# Side-chain swaps in a nanobody against HypC

The target is HypC from Bacillota, a small hydrogenase expression/formation protein.

Target sequence: MCVALPGTVIEVRDKDATVDFNGNTVNARTGLVDVQKGDRVLVHAGCIMQKVSESEAEEIERLFKELEAI

Starting nanobody: EVQLVESGGGLVQPGRSLTLSCAASGFISEVQGEGWYRQAPGKQRELVAAINSRYTKYADSVKGRFTISRDNAKNSIYLQMNSLRPEDTALYYCARLERLSGPLQKLVWGQGTQVTVSS

Structure prediction before any mutation:
Amino acid sequence: MCVALPGTVIEVRDKDATVDFNGNTVNARTGLVDVQKGDRVLVHAGCIMQKVSESEAEEIERLFKELEAI
Amino acid sequence: EVQLVESGGGLVQPGRSLTLSCAASGFISEVQGEGWYRQAPGKQRELVAAINSRYTKYADSVKGRFTISRDNAKNSIYLQMNSLRPEDTALYYCARLERLSGPLQKLVWGQGTQVTVSS
């Protein structure tokens, strides 16, 4: 089982969007779900796969932060 | 895709010990950290112990009783659980944090191994 680290949509274009991960960005294709700036999203294989609520994103991030080491 | 398989769970009496093992197989991305989570019925999944190349850390409830370790040659991690208590009863998950590409990361779990501490 697995889960991706959630990102935040910071810019939406016609066929893709810029997604931020704590200051580092990627471009991801849209089209599977409608997105807007501020949406929390899961990205897989270069595509935005789904939106998640802020509370879901925060819970996922908690699990990541607990395991992440410096 | 990596697969994680936990083993070593069982039914034990309070005060006894168990060693959990976690073997990883399949494609290995850049591993940023590994650890053990547990989830008891009706509770949130909680971190038990974590390890990376530099540090270990433990939940306060297990410090001094549990020890996490890693065997790089076997691509495995372990959890030595001493002085087990009924409140340690839970499904124990091995977890791995992997960096995929750039800022992309994923968290992977196995199916879990049940630990039951009861008289």
């Amino acid at each position: 089982m697995c889960v991706a680290l959630p990102g935040t949509v910071i810019e939406v274009r016609d066929k893709d969007a810029t997604v931020d991960f704590n200051g580092n960005t990627v471009n991801a294709r849209t089209g599977l779900v409608d997105v807007q700036k501020g949406d929390r999203v899961l990205v897989h294989a270069g595509c935005i796969m789904q939106k998640v609520s802020e509370s879901e994103a925060e819970e996922i991030e908690r699990l990541f932060k607990e395991l992440e080491a410096i | 895709e990596v697969q994680l398989v936990e083993s070593g769970g069982g039914l034990v009496q309070p005060g006894r010990s168990l060693t959990l093992s976690c073997a990883a197989s399949g494609f290995i991305s850049e591993v940023q950290g590994e650890g053990w989570y547990r989830q008891a019925p009706g509770k949130q999944r909680e971190l038990v112990a974590a390890i990376n190349s530099r540090y270990t850390k433990y939940a306060d409830s297990v410090k001094g009783r549990f020890t996490i370790s890693r065997d790089n040659a076997k691509n495995s991690i372990y959890l030595q659980m001493n002085s087990l208590r009924p409140e340690d009863t839970a499904l124990y998950y091995c977890a791995r944090l992997e960096r995929l590409s750039g800022p992309l990361q994923k968290l992977v779990w196995g199916q879990g191994t049940q630990v039951t501490v009861s008289s």

Numbering runs sequentially along each chain, not by an antibody scheme. The site on the target includes an N-terminal strand (Met1 to Ala4) followed by Leu5, a strand patch of Phe21, Asn24 and Val26, and a helical face from Glu59 to Glu68 that trails into Ala69 and Ile70.

All structures and binding outcomes here are predicted rather than measured. Each mutant is built on and compared with the current lead, initially the starting nanobody.

## Isoleucine in place of Leu104, phenylalanine in place of Leu107

In the binder's CDR3, Leu104 rests on target Phe21. Leu107 lies against target Leu63 and Phe64 and shares a backbone hydrogen bond with Val3. At a quick pass, the pair seems to hurt predicted binding.

Those contacts survive, while Phe107 adds target Leu67 and binder Lys106 gains Cys2. The contacts do not explain the decline, and neither swap can be blamed from this mutant alone.

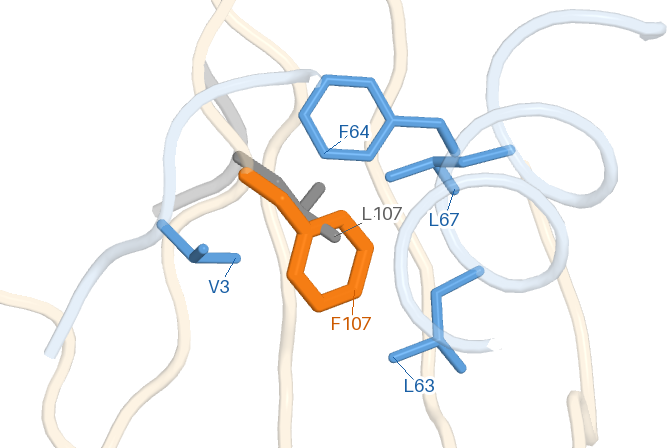
Phenylalanine (orange) in place of Leu107 (gray), with target Val3, Leu63, Phe64 and Leu67 in blue. Only one of the repeated predictions is pictured each time, with dashes for its possible hydrogen bonds; the text follows the consensus of the predictions, so the two can differ.

## Phenylalanine alone in place of Leu107

This mutant changes only the leucine that bridges the target's strand and helix. In short, the prediction is much worse binding.

The ring again reaches target Leu67, but the backbone bond to Val3 disappears. Both phenylalanine mutants fare poorly, suggesting that the ring is an awkward fit.

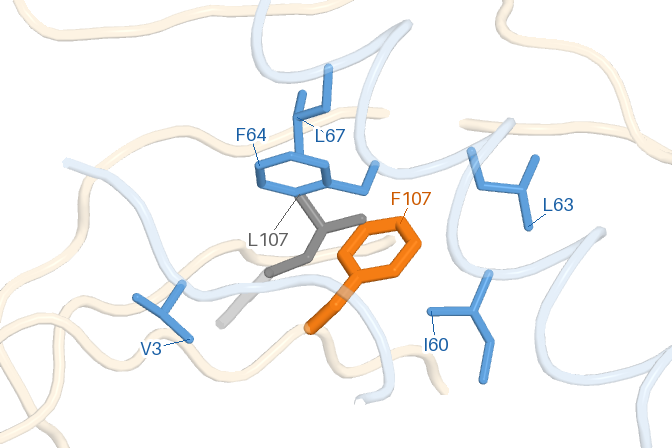
Phenylalanine in place of Leu107, near target Val3, Ile60, Leu63, Phe64 and Leu67.

## Isoleucine in place of Val108

Val108 of CDR3 touches target Cys2. The mutant's predicted engagement remains steady, and valine stays.

Isoleucine meets the same cysteine, so its extra carbon apparently adds little.

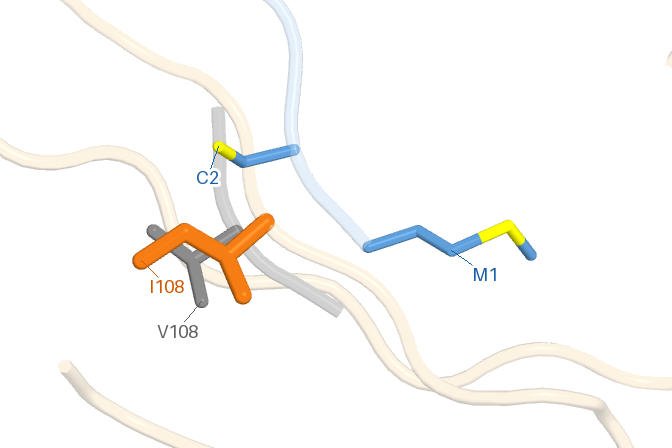
Isoleucine in place of Val108, beside target Met1 and Cys2.

## Aspartate in place of Glu34, lysine in place of Leu107

Glu34 of CDR1 grazes target Leu67, while Leu107 holds Val3, Leu63 and Phe64. Should these swaps be made, recognition is expected to deteriorate sharply.

No reliable bound arrangement emerges. Putting a charge against a hydrophobic surface is a plausible cause, though the aspartate may contribute.

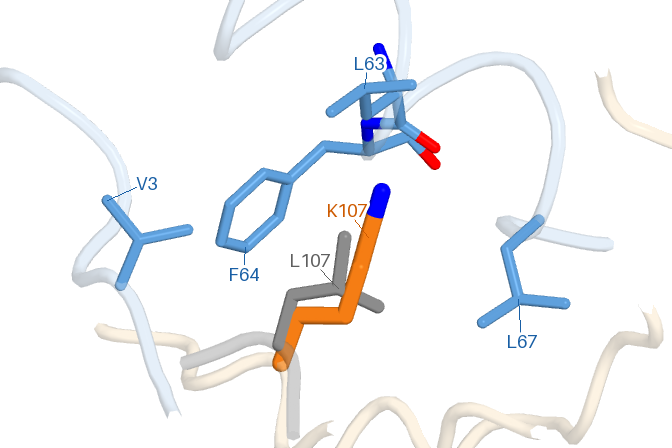
Lysine in place of Leu107, overlaid on the earlier design's pose with target Val3, Leu63, Phe64 and Leu67.

## Phenylalanine in place of Pro103

Pro103 of CDR3 sits on target Phe21, Asn24 and Val26. At first look, the swap seems to hurt modelled binding severely.

Phenylalanine keeps all three partners, but binder Gln105 stops packing against target Leu5. Proline restricts the backbone and may hold the loop in a shape its neighbours need.

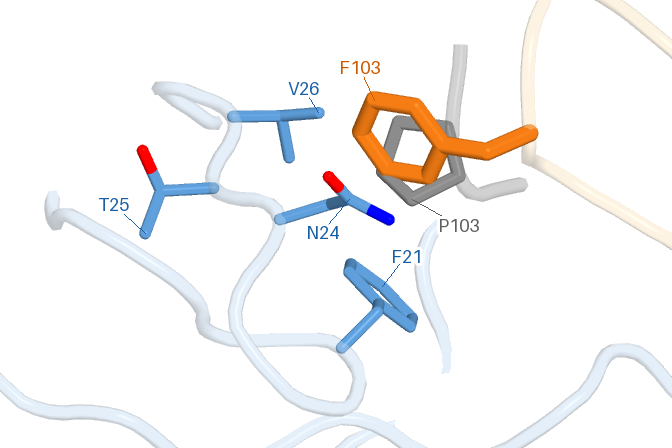
Phenylalanine in place of Pro103, with target Phe21, Asn24, Thr25 and Val26.

## Serine in place of Gly33

Gly33 of CDR1 only brushes target Leu67. The short version is better predicted binding, and this mutant becomes the current lead.

Ser33 hydrogen-bonds to the backbone of target Leu67 and contacts Ile70. Backbone carbonyls at the end of a helix often lack partners, which probably suits a small hydrogen-bond donor.

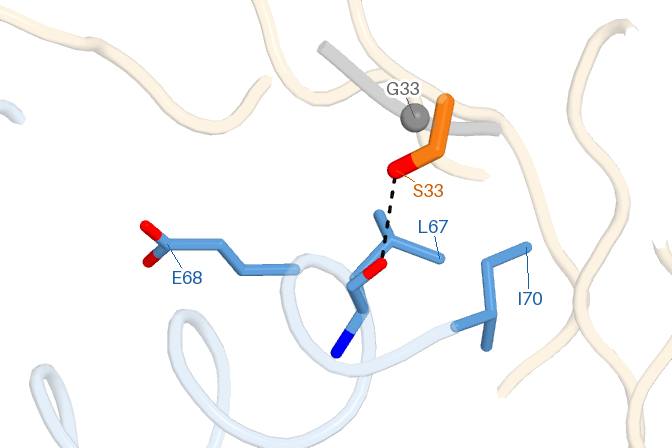
Serine in place of Gly33, near target Leu67, Glu68 and Ile70.

## Aspartate in place of Leu107

In the current lead, Leu107 still joins target Val3 to Leu63 and Phe64. The mutant's computed engagement fades sharply.

The nanobody can no longer be placed with confidence. Burying a carboxylate among nonpolar residues likely costs hydration with nothing in return.

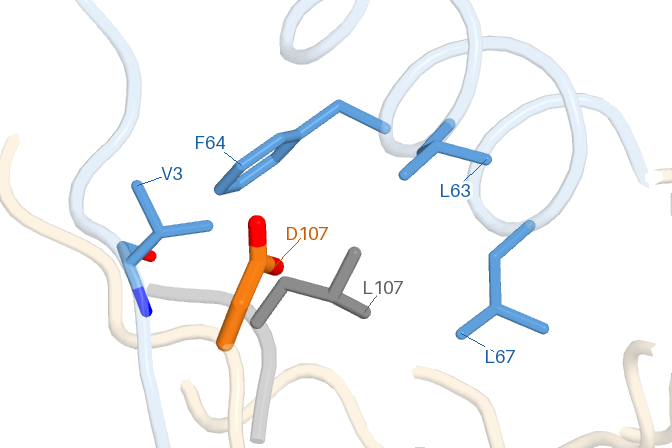
Aspartate in place of Leu107, overlaid on the earlier design's pose with target Val3, Leu63, Phe64 and Leu67.

## Methionine in place of Lys106

Lys106 of CDR3 skims target Cys2, Val3, Ala4 and Phe64. With this swap, recognition is expected to continue essentially unaltered, so lysine stays.

Methionine settles against target Cys2, Val3 and Ala4, but the closer contact brings no evident benefit.

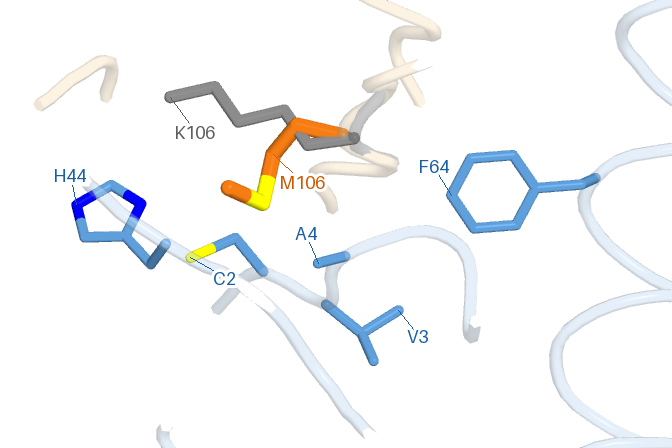
Methionine in place of Lys106, with target Cys2, Val3, Ala4, His44 and Phe64.

## Alanine in place of Leu107

This swap trims the side chain that lies on target Leu63 and Phe64. On a quick reading, it seems to hurt predicted binding greatly.

Ala107 keeps the Val3 bond and the Phe64 contact but loses Leu63. Binder Gln44 and Arg45 also lose hydrogen bonds to target Glu59 and Arg62, respectively. Leucine's reach may help seat the helix against the framework.

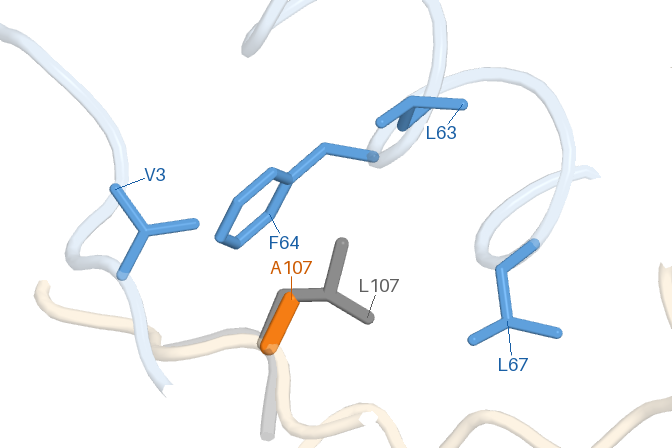
Alanine in place of Leu107, near target Val3, Leu63, Phe64 and Leu67.

## Aspartate in place of Leu104, tyrosine in place of Leu107

Leu104 covers target Phe21, and Leu107 covers Leu63 and Phe64. In brief, much worse binding is predicted.

There is no dependable pose to inspect. A charge beside target Phe21 or a bulky ring against the helix could be responsible, and this mutant cannot separate them.

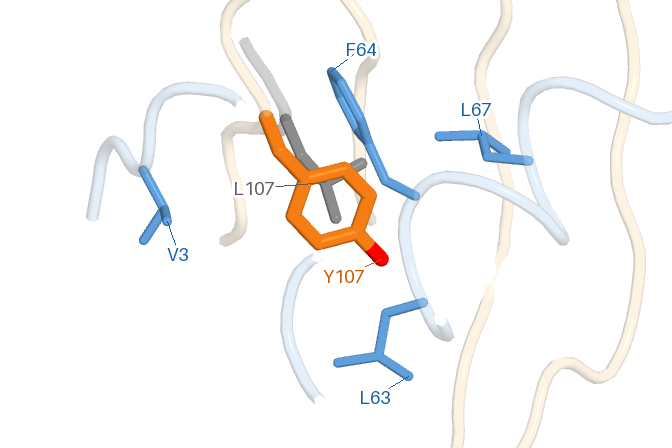
Tyrosine in place of Leu107, with target Val3, Leu63, Phe64 and Leu67.

## Arginine in place of Glu34, phenylalanine in place of Gln105

Glu34 hardly reaches target Leu67. Gln105 of CDR3 bonds backbone to backbone with target Leu5 and leans on Leu5 and Phe64. The mutant's modelled engagement fades.

Both new residues keep the old contacts, leaving the cause unexplained.

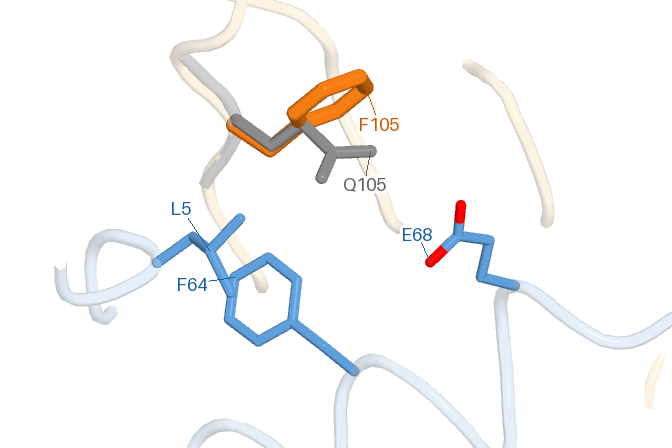
Phenylalanine in place of Gln105, beside target Leu5, Phe64 and Glu68.

## Threonine in place of Ile28, isoleucine in place of Leu97

Ile28 of CDR1 has no consistent partner, whereas Leu97 of CDR3 meets target Phe64, Leu67 and Glu68. Should both swaps be made, recognition is predicted to improve, and both enter the current lead.

Thr28 stays off the interface, and Ile97 keeps the same partners. Elsewhere, binder Leu47 gains target Leu67, Leu104 gains Val43, and Lys57 bonds to the Glu66 backbone. Binder Gln44 loses its bond to target Glu59, while Ala50 and Asn52 let go of Ile70. The interface may have resettled, but neither swap can take sole credit.

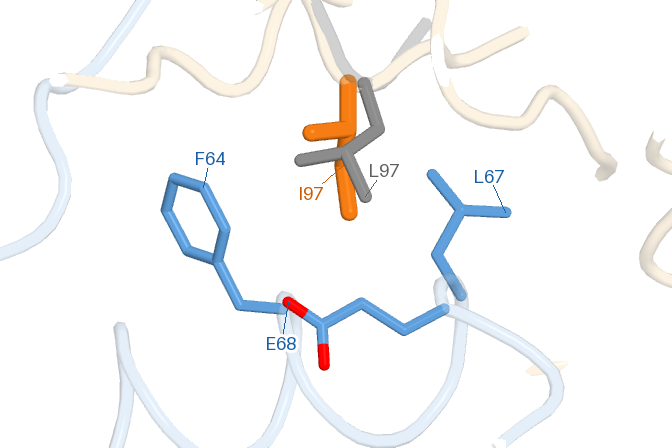
Isoleucine in place of Leu97, with target Phe64, Leu67 and Glu68.

## Glycine in place of Tyr55

Tyr55 of CDR2 makes no lasting contact with the target. At a quick pass, the swap seems to help predicted binding, and it joins the current lead.

Gly55 only grazes target Ile70, but binder Ala50 and Asn52 return to that residue, and Gln44 regains its bond to Glu59. Glycine's backbone freedom, or simply the loss of bulk, may let CDR2 fit more closely.

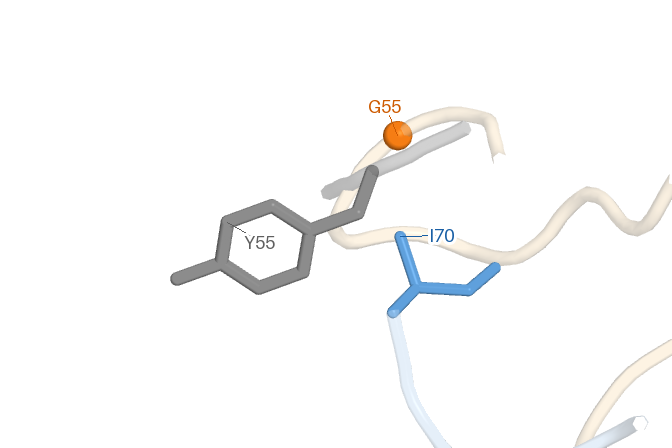
Glycine in place of Tyr55, near target Ile70.

## Methionine in place of Ala95, glutamate in place of Leu107

Ala95 of CDR3 brushes target Leu67, and Leu107 now nestles against Val3, Leu63 and Phe64. The short version is far worse computed binding.

Met95 presses on target Leu67. Glu107 keeps the Val3 bond, shifts its packing to Leu5 and Ile60, and bonds to the Phe64 backbone. Among other changes, binder Ser33 trades its bond to target Leu67 for one to Glu68, Gln44 loses Glu59, and Leu47 loses Leu67. Earlier mutants make glutamate the likelier cause, although methionine is not tested alone.

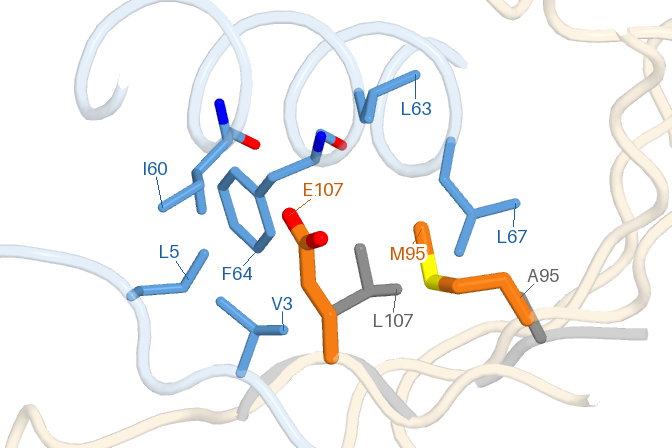
Glutamate in place of Leu107 and methionine in place of Ala95, with target Val3, Leu5, Ile60, Leu63, Phe64 and Leu67.

## Leucine in place of Lys106

Lys106 lightly touches target Val3, Ala4 and Phe64. The mutant's predicted engagement holds steady, and the current lead is unchanged.

Like methionine, leucine lies along target Cys2, Val3 and Ala4. This position may be too exposed for hydrophobic contact to matter much.

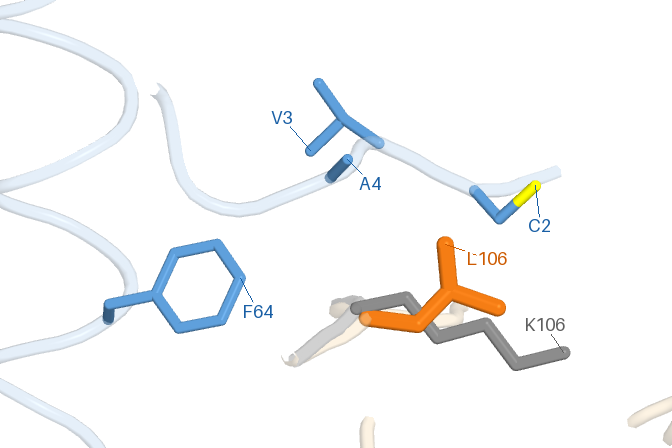
Leucine in place of Lys106, beside target Cys2, Val3, Ala4 and Phe64.

## Threonine in place of Pro103

Pro103 still rests on target Phe21, Asn24 and Val26. Should this swap be made, recognition is expected to deteriorate greatly.

Threonine retains only Asn24, and binder Gln105 again loses its packing against target Leu5. Two dissimilar replacements share that loss, supporting a role for proline in shaping the loop.

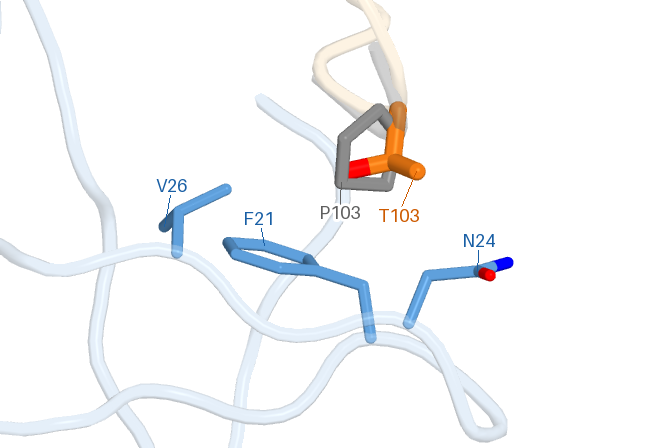
Threonine in place of Pro103, with target Phe21, Asn24 and Val26.

## The resulting design

The best design carries Thr28, Ser33, Gly55 and Ile97. It is predicted to bind far better than the starting nanobody, with a confidently modelled interface.

Final sequence: EVQLVESGGGLVQPGRSLTLSCAASGFTSEVQSEGWYRQAPGKQRELVAAINSRGTKYADSVKGRFTISRDNAKNSIYLQMNSLRPEDTALYYCARIERLSGPLQKLVWGQGTQVTVSS

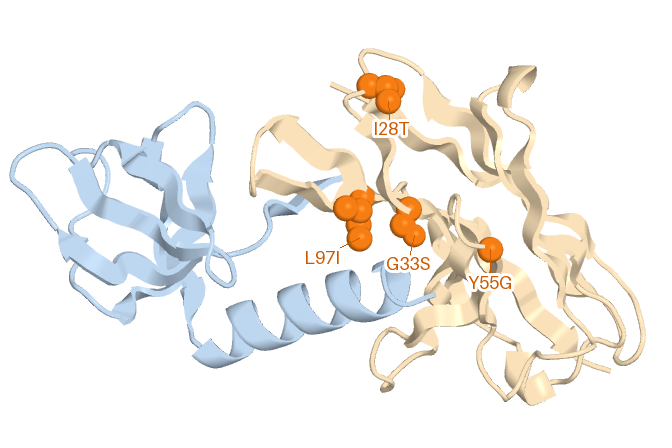
The whole final complex, with the target in pale blue, the binder in pale orange and side chains that differ from the start as orange spheres.

## What HypC wants from a binder

The predictions favor backbone pairing of binder Gln105, Leu107 and Trp109 with target Leu5, Val3 and Met1. They also favor hydrophobic cover for the target helix, supplied by binder Tyr37, Leu47, Ile97 and Leu107. Position 107 appears to need leucine's size and nonpolar character, since every mutant with a smaller, aromatic or charged residue there fares worse. At the target's Phe21 patch, rigid Pro103 is preferred, with Leu104 alongside.

Near the end of the target helix, the predictions favor small binder residues: a hydrogen-bonding serine at 33 and glycine at 55. Positions 106 and 108 tolerate the hydrophobic swaps tried without gaining from them. The things to avoid are disturbing Pro103 or Leu107 and assuming that added contact means stronger predicted binding.